A tryptophan on a helix, with a phenylalanine in the loop just beyond it, marks this site on an IraD/Gp25-like domain-containing protein from Bacillota. The binder is a nanobody of 126 residues. Nothing here has been tested at the bench: structures and outcomes alike are computed.

The target, which may be one domain of the protein, reads: MELKLRDGDYVPDGQGGVERVEGARELLERVLWKLTVRRGSFPLLPELGSRLYLLPRAKPGERSALAAQYAAEALADEAGLVLNTVTFTESGGTSTLRLELEWRGESFTVETVL

The starting nanobody reads: QVQLVESGGGLVQAGGSLRLSCAASGRTSSIVNVGWFRQAPGKEREIVGAINWENGLLYYADSVRGRVTISRDYAQNTVYLQMNSLKPEDTAVYYCAAFVRDDDDDDDDDDYVTYWGQGTQVTVSS

Predicted structure:
């Protein structure tokens, strides 16, 4: 089952959507939060968020590897979450991050514009 | 400068519900995130949840997951914390906080200023 979670971009695939797996909607929202919030923006929670905002400073050829590193870093505290694939693409001035995840025996896809 | 005023606290029986409000004023366009926090007597202040001001994404702490909902009234610059199935361990002073980017600097550093509200007491009786 592949689920795509985002504003207007949510497209349920397969059976039953995110509510078929208990807690999946909350997990995917939390994943998106951790990818999109700048790491360090919460002074009481300095490790919440990601360094994905730094990708424009990196050389273009390094960005895919750094995107995978920063996504893994942001999600390292999510128990039971397996990060299978991180795909970073740039097109038309838009950067998109796509994650393929496994949690509680089910597969999920998260996609966000950076 | 951002000012925050919490309201809606009070005494409630276990199993009950309560809705807290956080009204934001001042330079609200500079807000990056608004968070709800709580502090029980003798404990460290902890996050309850937060809303991203730009994209509306929500974050909830594990301790309250499934029992709280954060929402925002964009017209009134007000953030709500709806709490359900309340337990005595939810007794605390609840604070909202705004995380505001200091855009006056020339660089893109992580210069954030935190503005806290005064807090509102929530007491859950058994």

Numbering runs sequentially along each chain and follows no antibody scheme. At the outset, the binder's N33 in CDR1 and A50 in CDR2 touch both target aromatics, W33 and F42. The binder's N52, L57 and Y59 in CDR2 also meet that tryptophan, while its framework residues F37 and I47 and its CDR3 residue F99 surround the phenylalanine. Each round edits the incumbent, the best binder so far, and is judged against it.

Do L58T in CDR2 and F99L and D109E in CDR3 strengthen or weaken the predicted complex? They strengthen it. The longer E109 forms a salt bridge with target R57, where aspartate had no steady partner. L99 keeps target F42 and trades P43 for S41, while T58, like the leucine before it, only grazes the target helix. The salt bridge is a plausible cause, though no edit is tested alone. All three are carried forward.

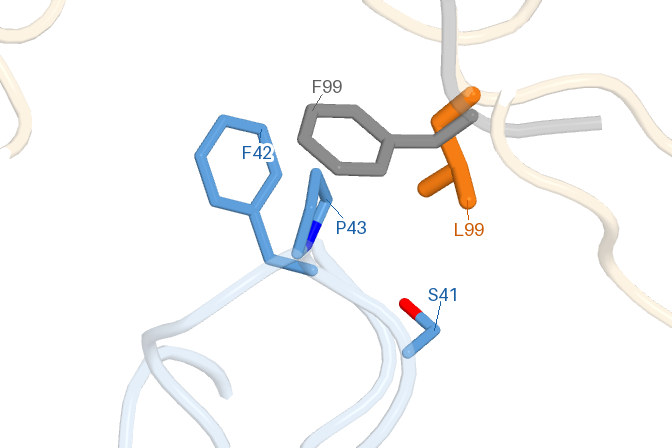
F99L beside target S41, F42 and P43, with the old side chain gray, the new one orange and the target's residues blue. Here and below, any dashes link polar atoms that lie close in one sampled model; only those that persist from model to model count as bonds in the text.

What verdict describes the predicted effect on binding of G35L in CDR1, with Y59F and Y112T? Decline. L35 reaches target F42 and P43, but the binder's F37 loses its hold on F42. Without its hydroxyl, F59 no longer touches target K34, and the short T112 in CDR3 gives up target R38 and only brushes S41. The losses seem to outweigh the gain.

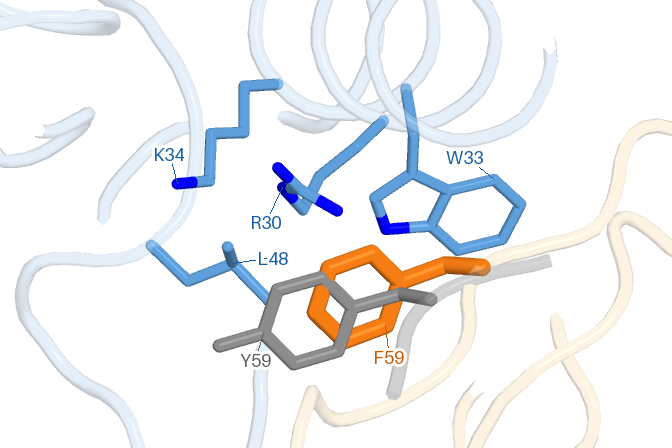
Y59F near target R30, W33, K34 and L48.

Are I51G and Y59G in CDR2, with D110N in CDR3, likely to harm binding? Yes, severely: no reliable complex is predicted. I51 and D110 only skim the target, but Y59 spans its R30, W33, K34 and L48. Deleting that ring is the obvious suspect, although two new glycines could also loosen CDR2.

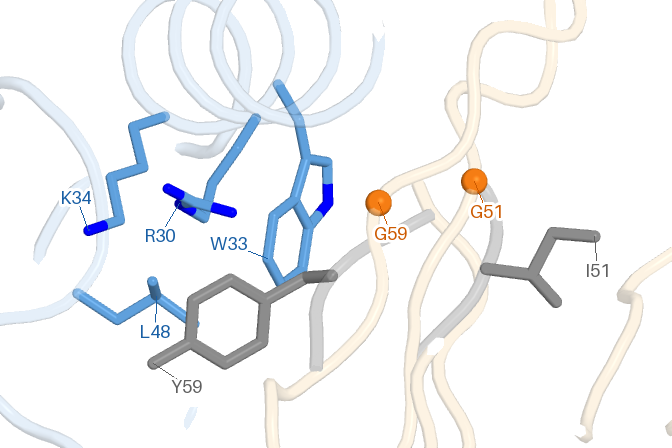
Y59G and I51G, with target R30, W33, K34 and L48.

Do N52F, T58L and L99R tighten or loosen the modelled complex? They loosen it greatly, leaving no trustworthy placement to inspect. T58L merely restores the starting residue. N52F adds bulk near target W33, and L99R puts a long, charged side chain where leucine rests on target S41 and F42. Either could be responsible.

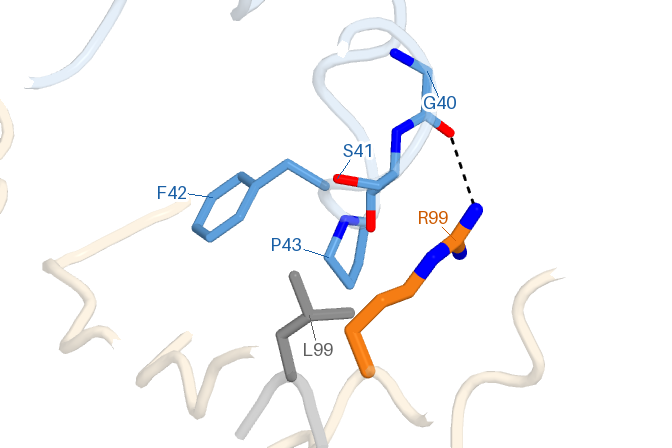
L99R next to target G40, S41, F42 and P43.

What is the expected consequence for binding of N33T, A50V and N52K? Decline, and a steep one, with the binder's position left uncertain. In the incumbent, N33 touches target F42, A50 fits against target W33 and F42, and N52 lightly meets W33. Branched threonine and valine may crowd the aromatics, but this round cannot separate them from the lysine.

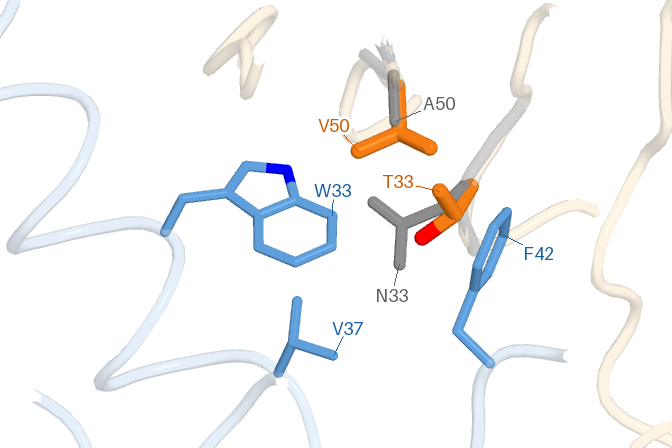
N33T and A50V alongside target W33, V37 and F42.

Is the combination of N33Y, N52W and Y112N likely to be harmful? Yes, weaker binding is predicted. Y33 adds contact with target W33 and a hydrogen bond to the backbone of S41, and W52 spreads over target W33, T36 and V37. However, N112 loses the tyrosine's contacts with target R38 and S41, and the binder's L99 slips off S41. More contact in one place does not guarantee a better design.

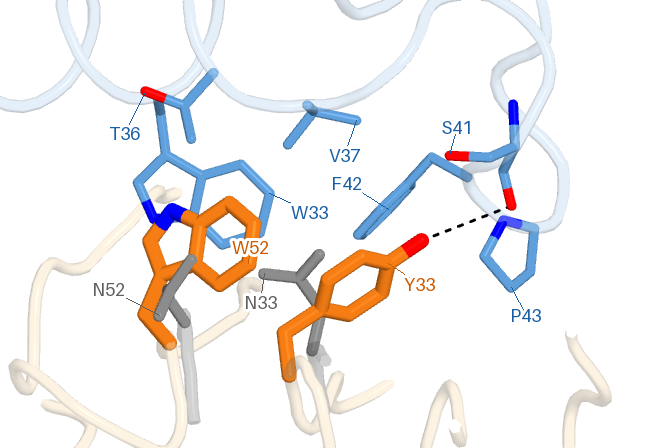
N33Y and N52W among target W33, T36, V37, S41, F42 and P43.

Is the computed complex stronger or weaker with G35L, L57F and E109L? Weaker. F57 keeps target L32 and W33 but drops L5 and E29. L109 lies against target Y53 and R57 but cannot form a salt bridge. L35 touches target F42, the binder's F37 again loses it, and framework W116 leaves target L44. The repeated loss suggests that leucine at 35 competes with F37 for room.

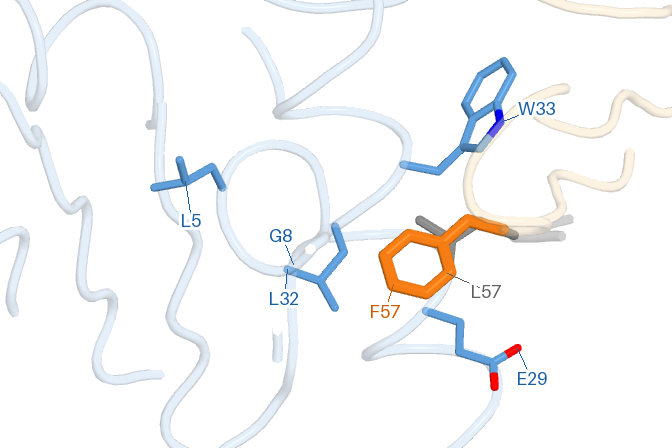
L57F with target L5, G8, E29, L32 and W33.

Which word sums up the predicted effect of L57F, T58I and Y59F? Decline, this time a large one, with no dependable pose. The edits alter a continuous stretch of CDR2 that faces the target helix from E29 to K34. Both phenylalanines have shed contacts in earlier rounds, so their costs may add up, while the isoleucine's share is unknown.

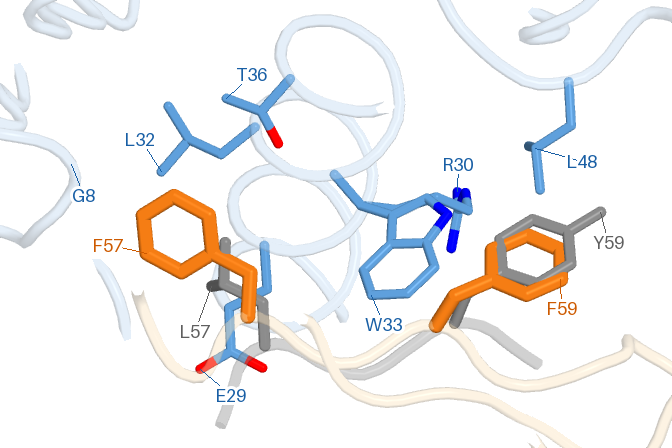
L57F and Y59F facing target E29, R30, L32, W33 and L48.

Should N52A, L57I and Y112F be expected to hurt binding? Yes, badly, and the complex cannot be modelled with confidence. The edits look mild: position 52 shrinks near target W33, the branch of 57 moves beside target L32, and 112 loses its hydroxyl near target R38 and S41. The old contacts do not explain so large a fall.

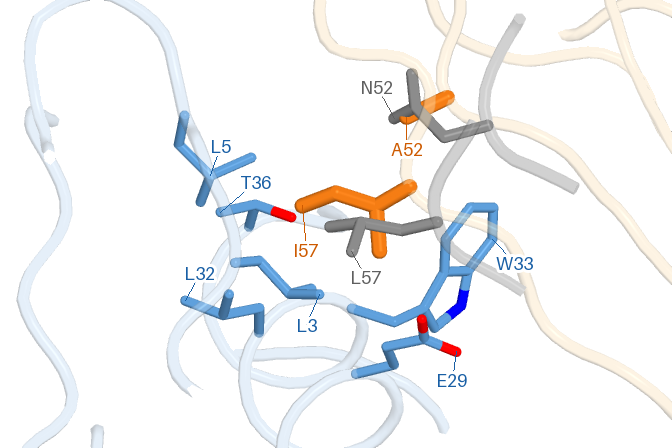
L57I and N52A near target L5, E29, L32, W33 and T36.

Do N52H, N55S and L99Q strengthen or weaken predicted binding? They do neither, and the incumbent stays. H52 settles against target T36, while S55 in CDR2 exchanges asparagine's contact with target R6 for a faint one with G8. Q99 leaves target F42 but hydrogen-bonds to S41, including its backbone. A polar residue thus seems tolerable at 99, unless gains and losses are cancelling.

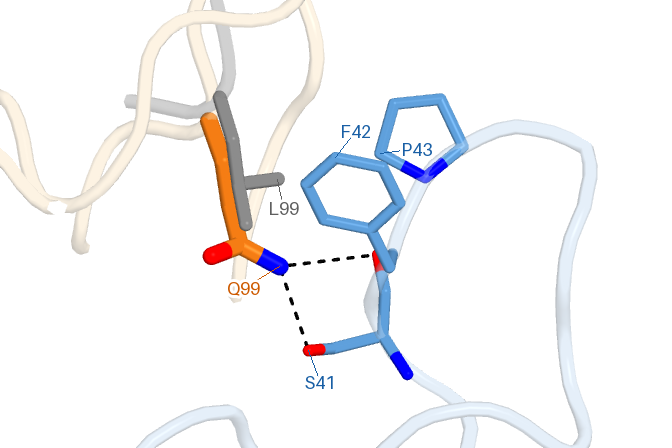
L99Q beside target S41, F42 and P43.

How is binding predicted to respond to N52K, with R101E and D107G in CDR3? Improvement. K52 lies against target W33, which asparagine only brushed, and a lysine's hydrocarbon stem suits an aromatic face. Positions 101 and 107 have no steady contact before or after, so any contribution from them is probably indirect. The result suggests that N52K was not, by itself, the trouble when combined with N33T and A50V. All three edits pass into the new incumbent.

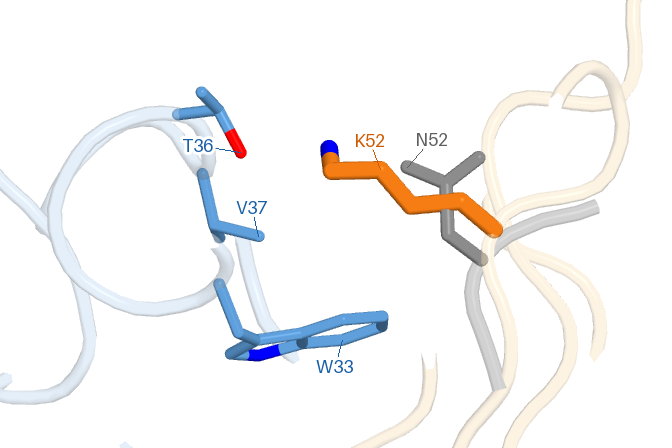
N52K with target W33, T36 and V37.

Are N55H, E109D and T114I likely to damage binding? Yes, the prediction worsens. H55 adds target L5 to its contact with G8, and I114 in CDR3 touches target P43 just as threonine does. The shorter D109 hardly reaches target R57 and loses the salt bridge, which is the clearest loss and echoes the first round in reverse.

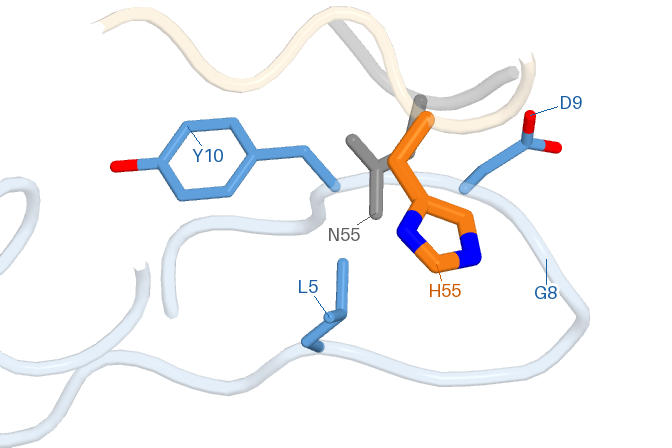
N55H near target L5, G8, D9 and Y10.

Do K52F, L99R and T114D firm up or weaken the modelled complex? They weaken it sharply, and no convincing pose emerges. They replace residues that rest on target W33, S41 and P43 respectively, bringing two charges to the target's loop. F52 and R99 have now failed together twice, so blame cannot be divided between them.

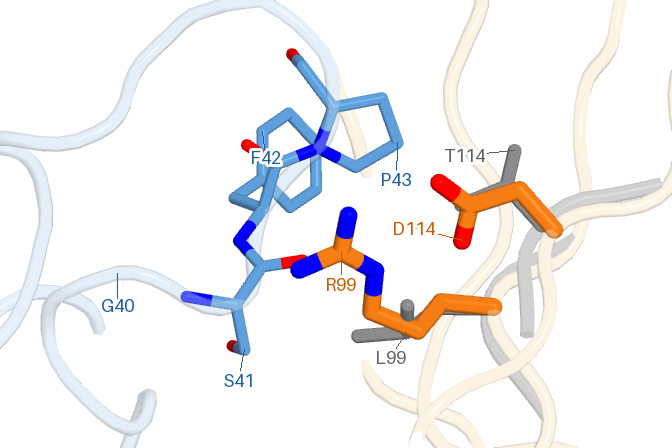
L99R and T114D by target G40, S41, F42 and P43, with the variant overlaid on the incumbent's pose.

What verdict fits the expected effect of K52F, L57M and Y112L? Decline, by a wide margin. F52 extends from target W33 to T36 and V37, M57 keeps the same partners as leucine, and L112 holds target R38 but loses S41. These contacts do little to explain the size of the drop, though every design with phenylalanine or tryptophan at 52 has fared poorly.

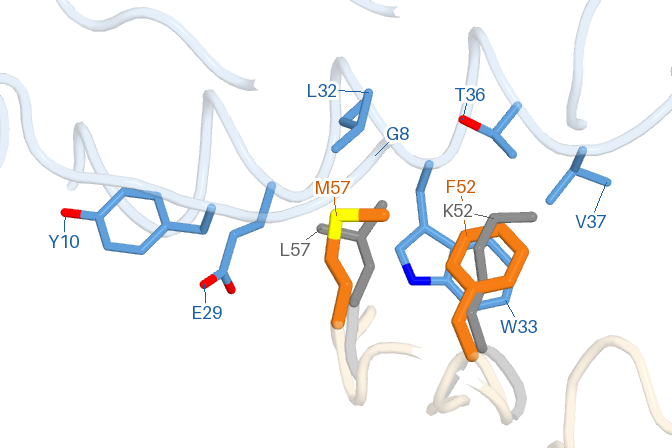
L57M and K52F with target E29, L32, W33, T36 and V37.

Is L99S alone likely to be harmful? Yes, binding is predicted to weaken. Leucine sits against target S41, whereas serine only skims S41, F42 and P43, and the binder's D110 gaining target Y53 does not compensate. Since glutamine was tolerated in another combination, the problem is probably serine's short reach more than its polarity.

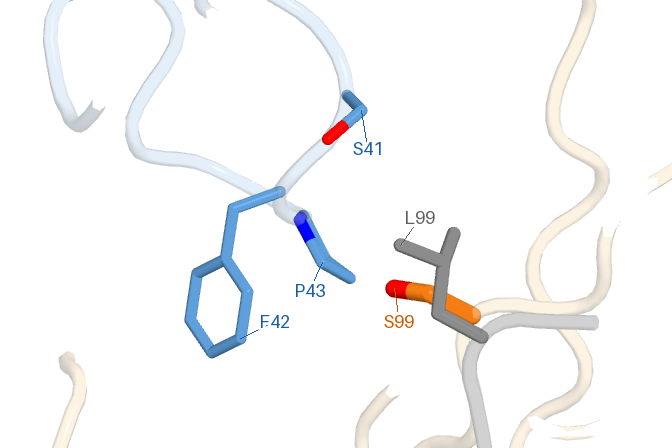
L99S next to target S41, F42 and P43.

Does Y112E strengthen or weaken the computed complex? It weakens it. Glutamate hydrogen-bonds to target S41 but forms no salt bridge with the nearby R38, and the tyrosine's packing against both is gone. A broad ring appears to be worth more here than an opposite charge.

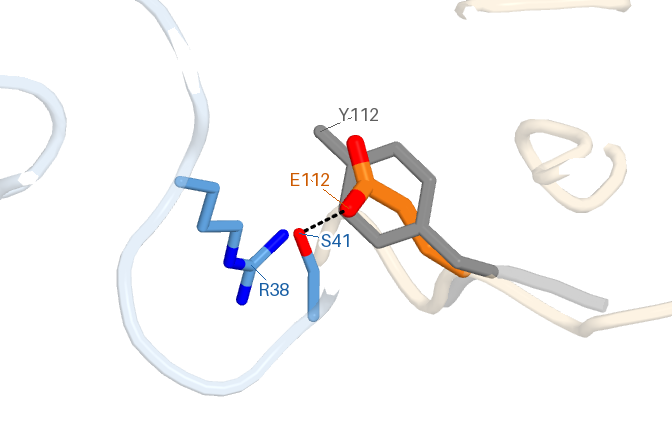
Y112E beside target R38 and S41.

What is the predicted binding consequence of N55G? Improvement. Asparagine touches target G8, while glycine makes no steady contact, so contacts alone do not account for the gain. Glycine may let CDR2 turn more comfortably, which would fit the absence of any gain in the rounds with serine or histidine here. The edit is kept.

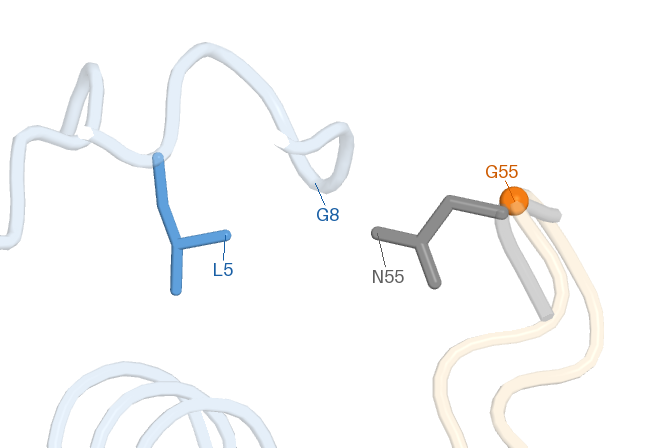
N55G near target L5 and G8.

That design is the best overall, carrying N52K, N55G, L58T, F99L, R101E, D107G and D109E. It is predicted to bind far better than the start, with a confidently modelled interface.

Its sequence reads: QVQLVESGGGLVQAGGSLRLSCAASGRTSSIVNVGWFRQAPGKEREIVGAIKWEGGLTYYADSVRGRVTISRDYAQNTVYLQMNSLKPEDTAVYYCAALVEDDDDDGDEDDYVTYWGQGTQVTVSS

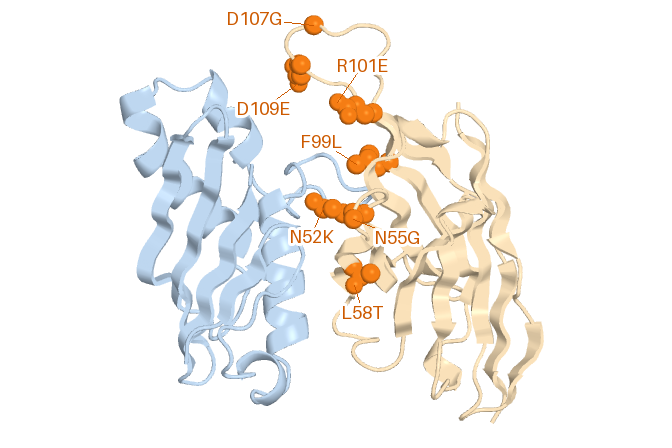
The whole final complex, with the target pale blue, the binder pale orange and the side chains that differ from the start as orange spheres.

So what does this target want from a binder? The predictions favor close packing around its W33 and F42, with the binder's small N33 and A50 touching both. Along the target helix, they favor leucine at binder position 57, tyrosine at 59 and lysine at 52, which in the final model also hydrogen-bonds to target T36. The binder's F37, R45, I47, T114 and W116 cover the target's loop from F42 to L45.

The best-supported choices, each tested by a single edit, are leucine over serine at binder position 99, tyrosine over glutamate at 112 and glycine over asparagine at 55. Salt bridges complete the final interface, joining binder R65 to target E26 and binder D110 to target R38. Glutamate at 109 also looks preferable, although its bridge to target R57 is not among the final contacts.

The predictions argue against leucine at binder position 35, phenylalanine or tryptophan at 52, arginine at 99, and replacing L57 or Y59. Those warnings come from combined edits and are less certain.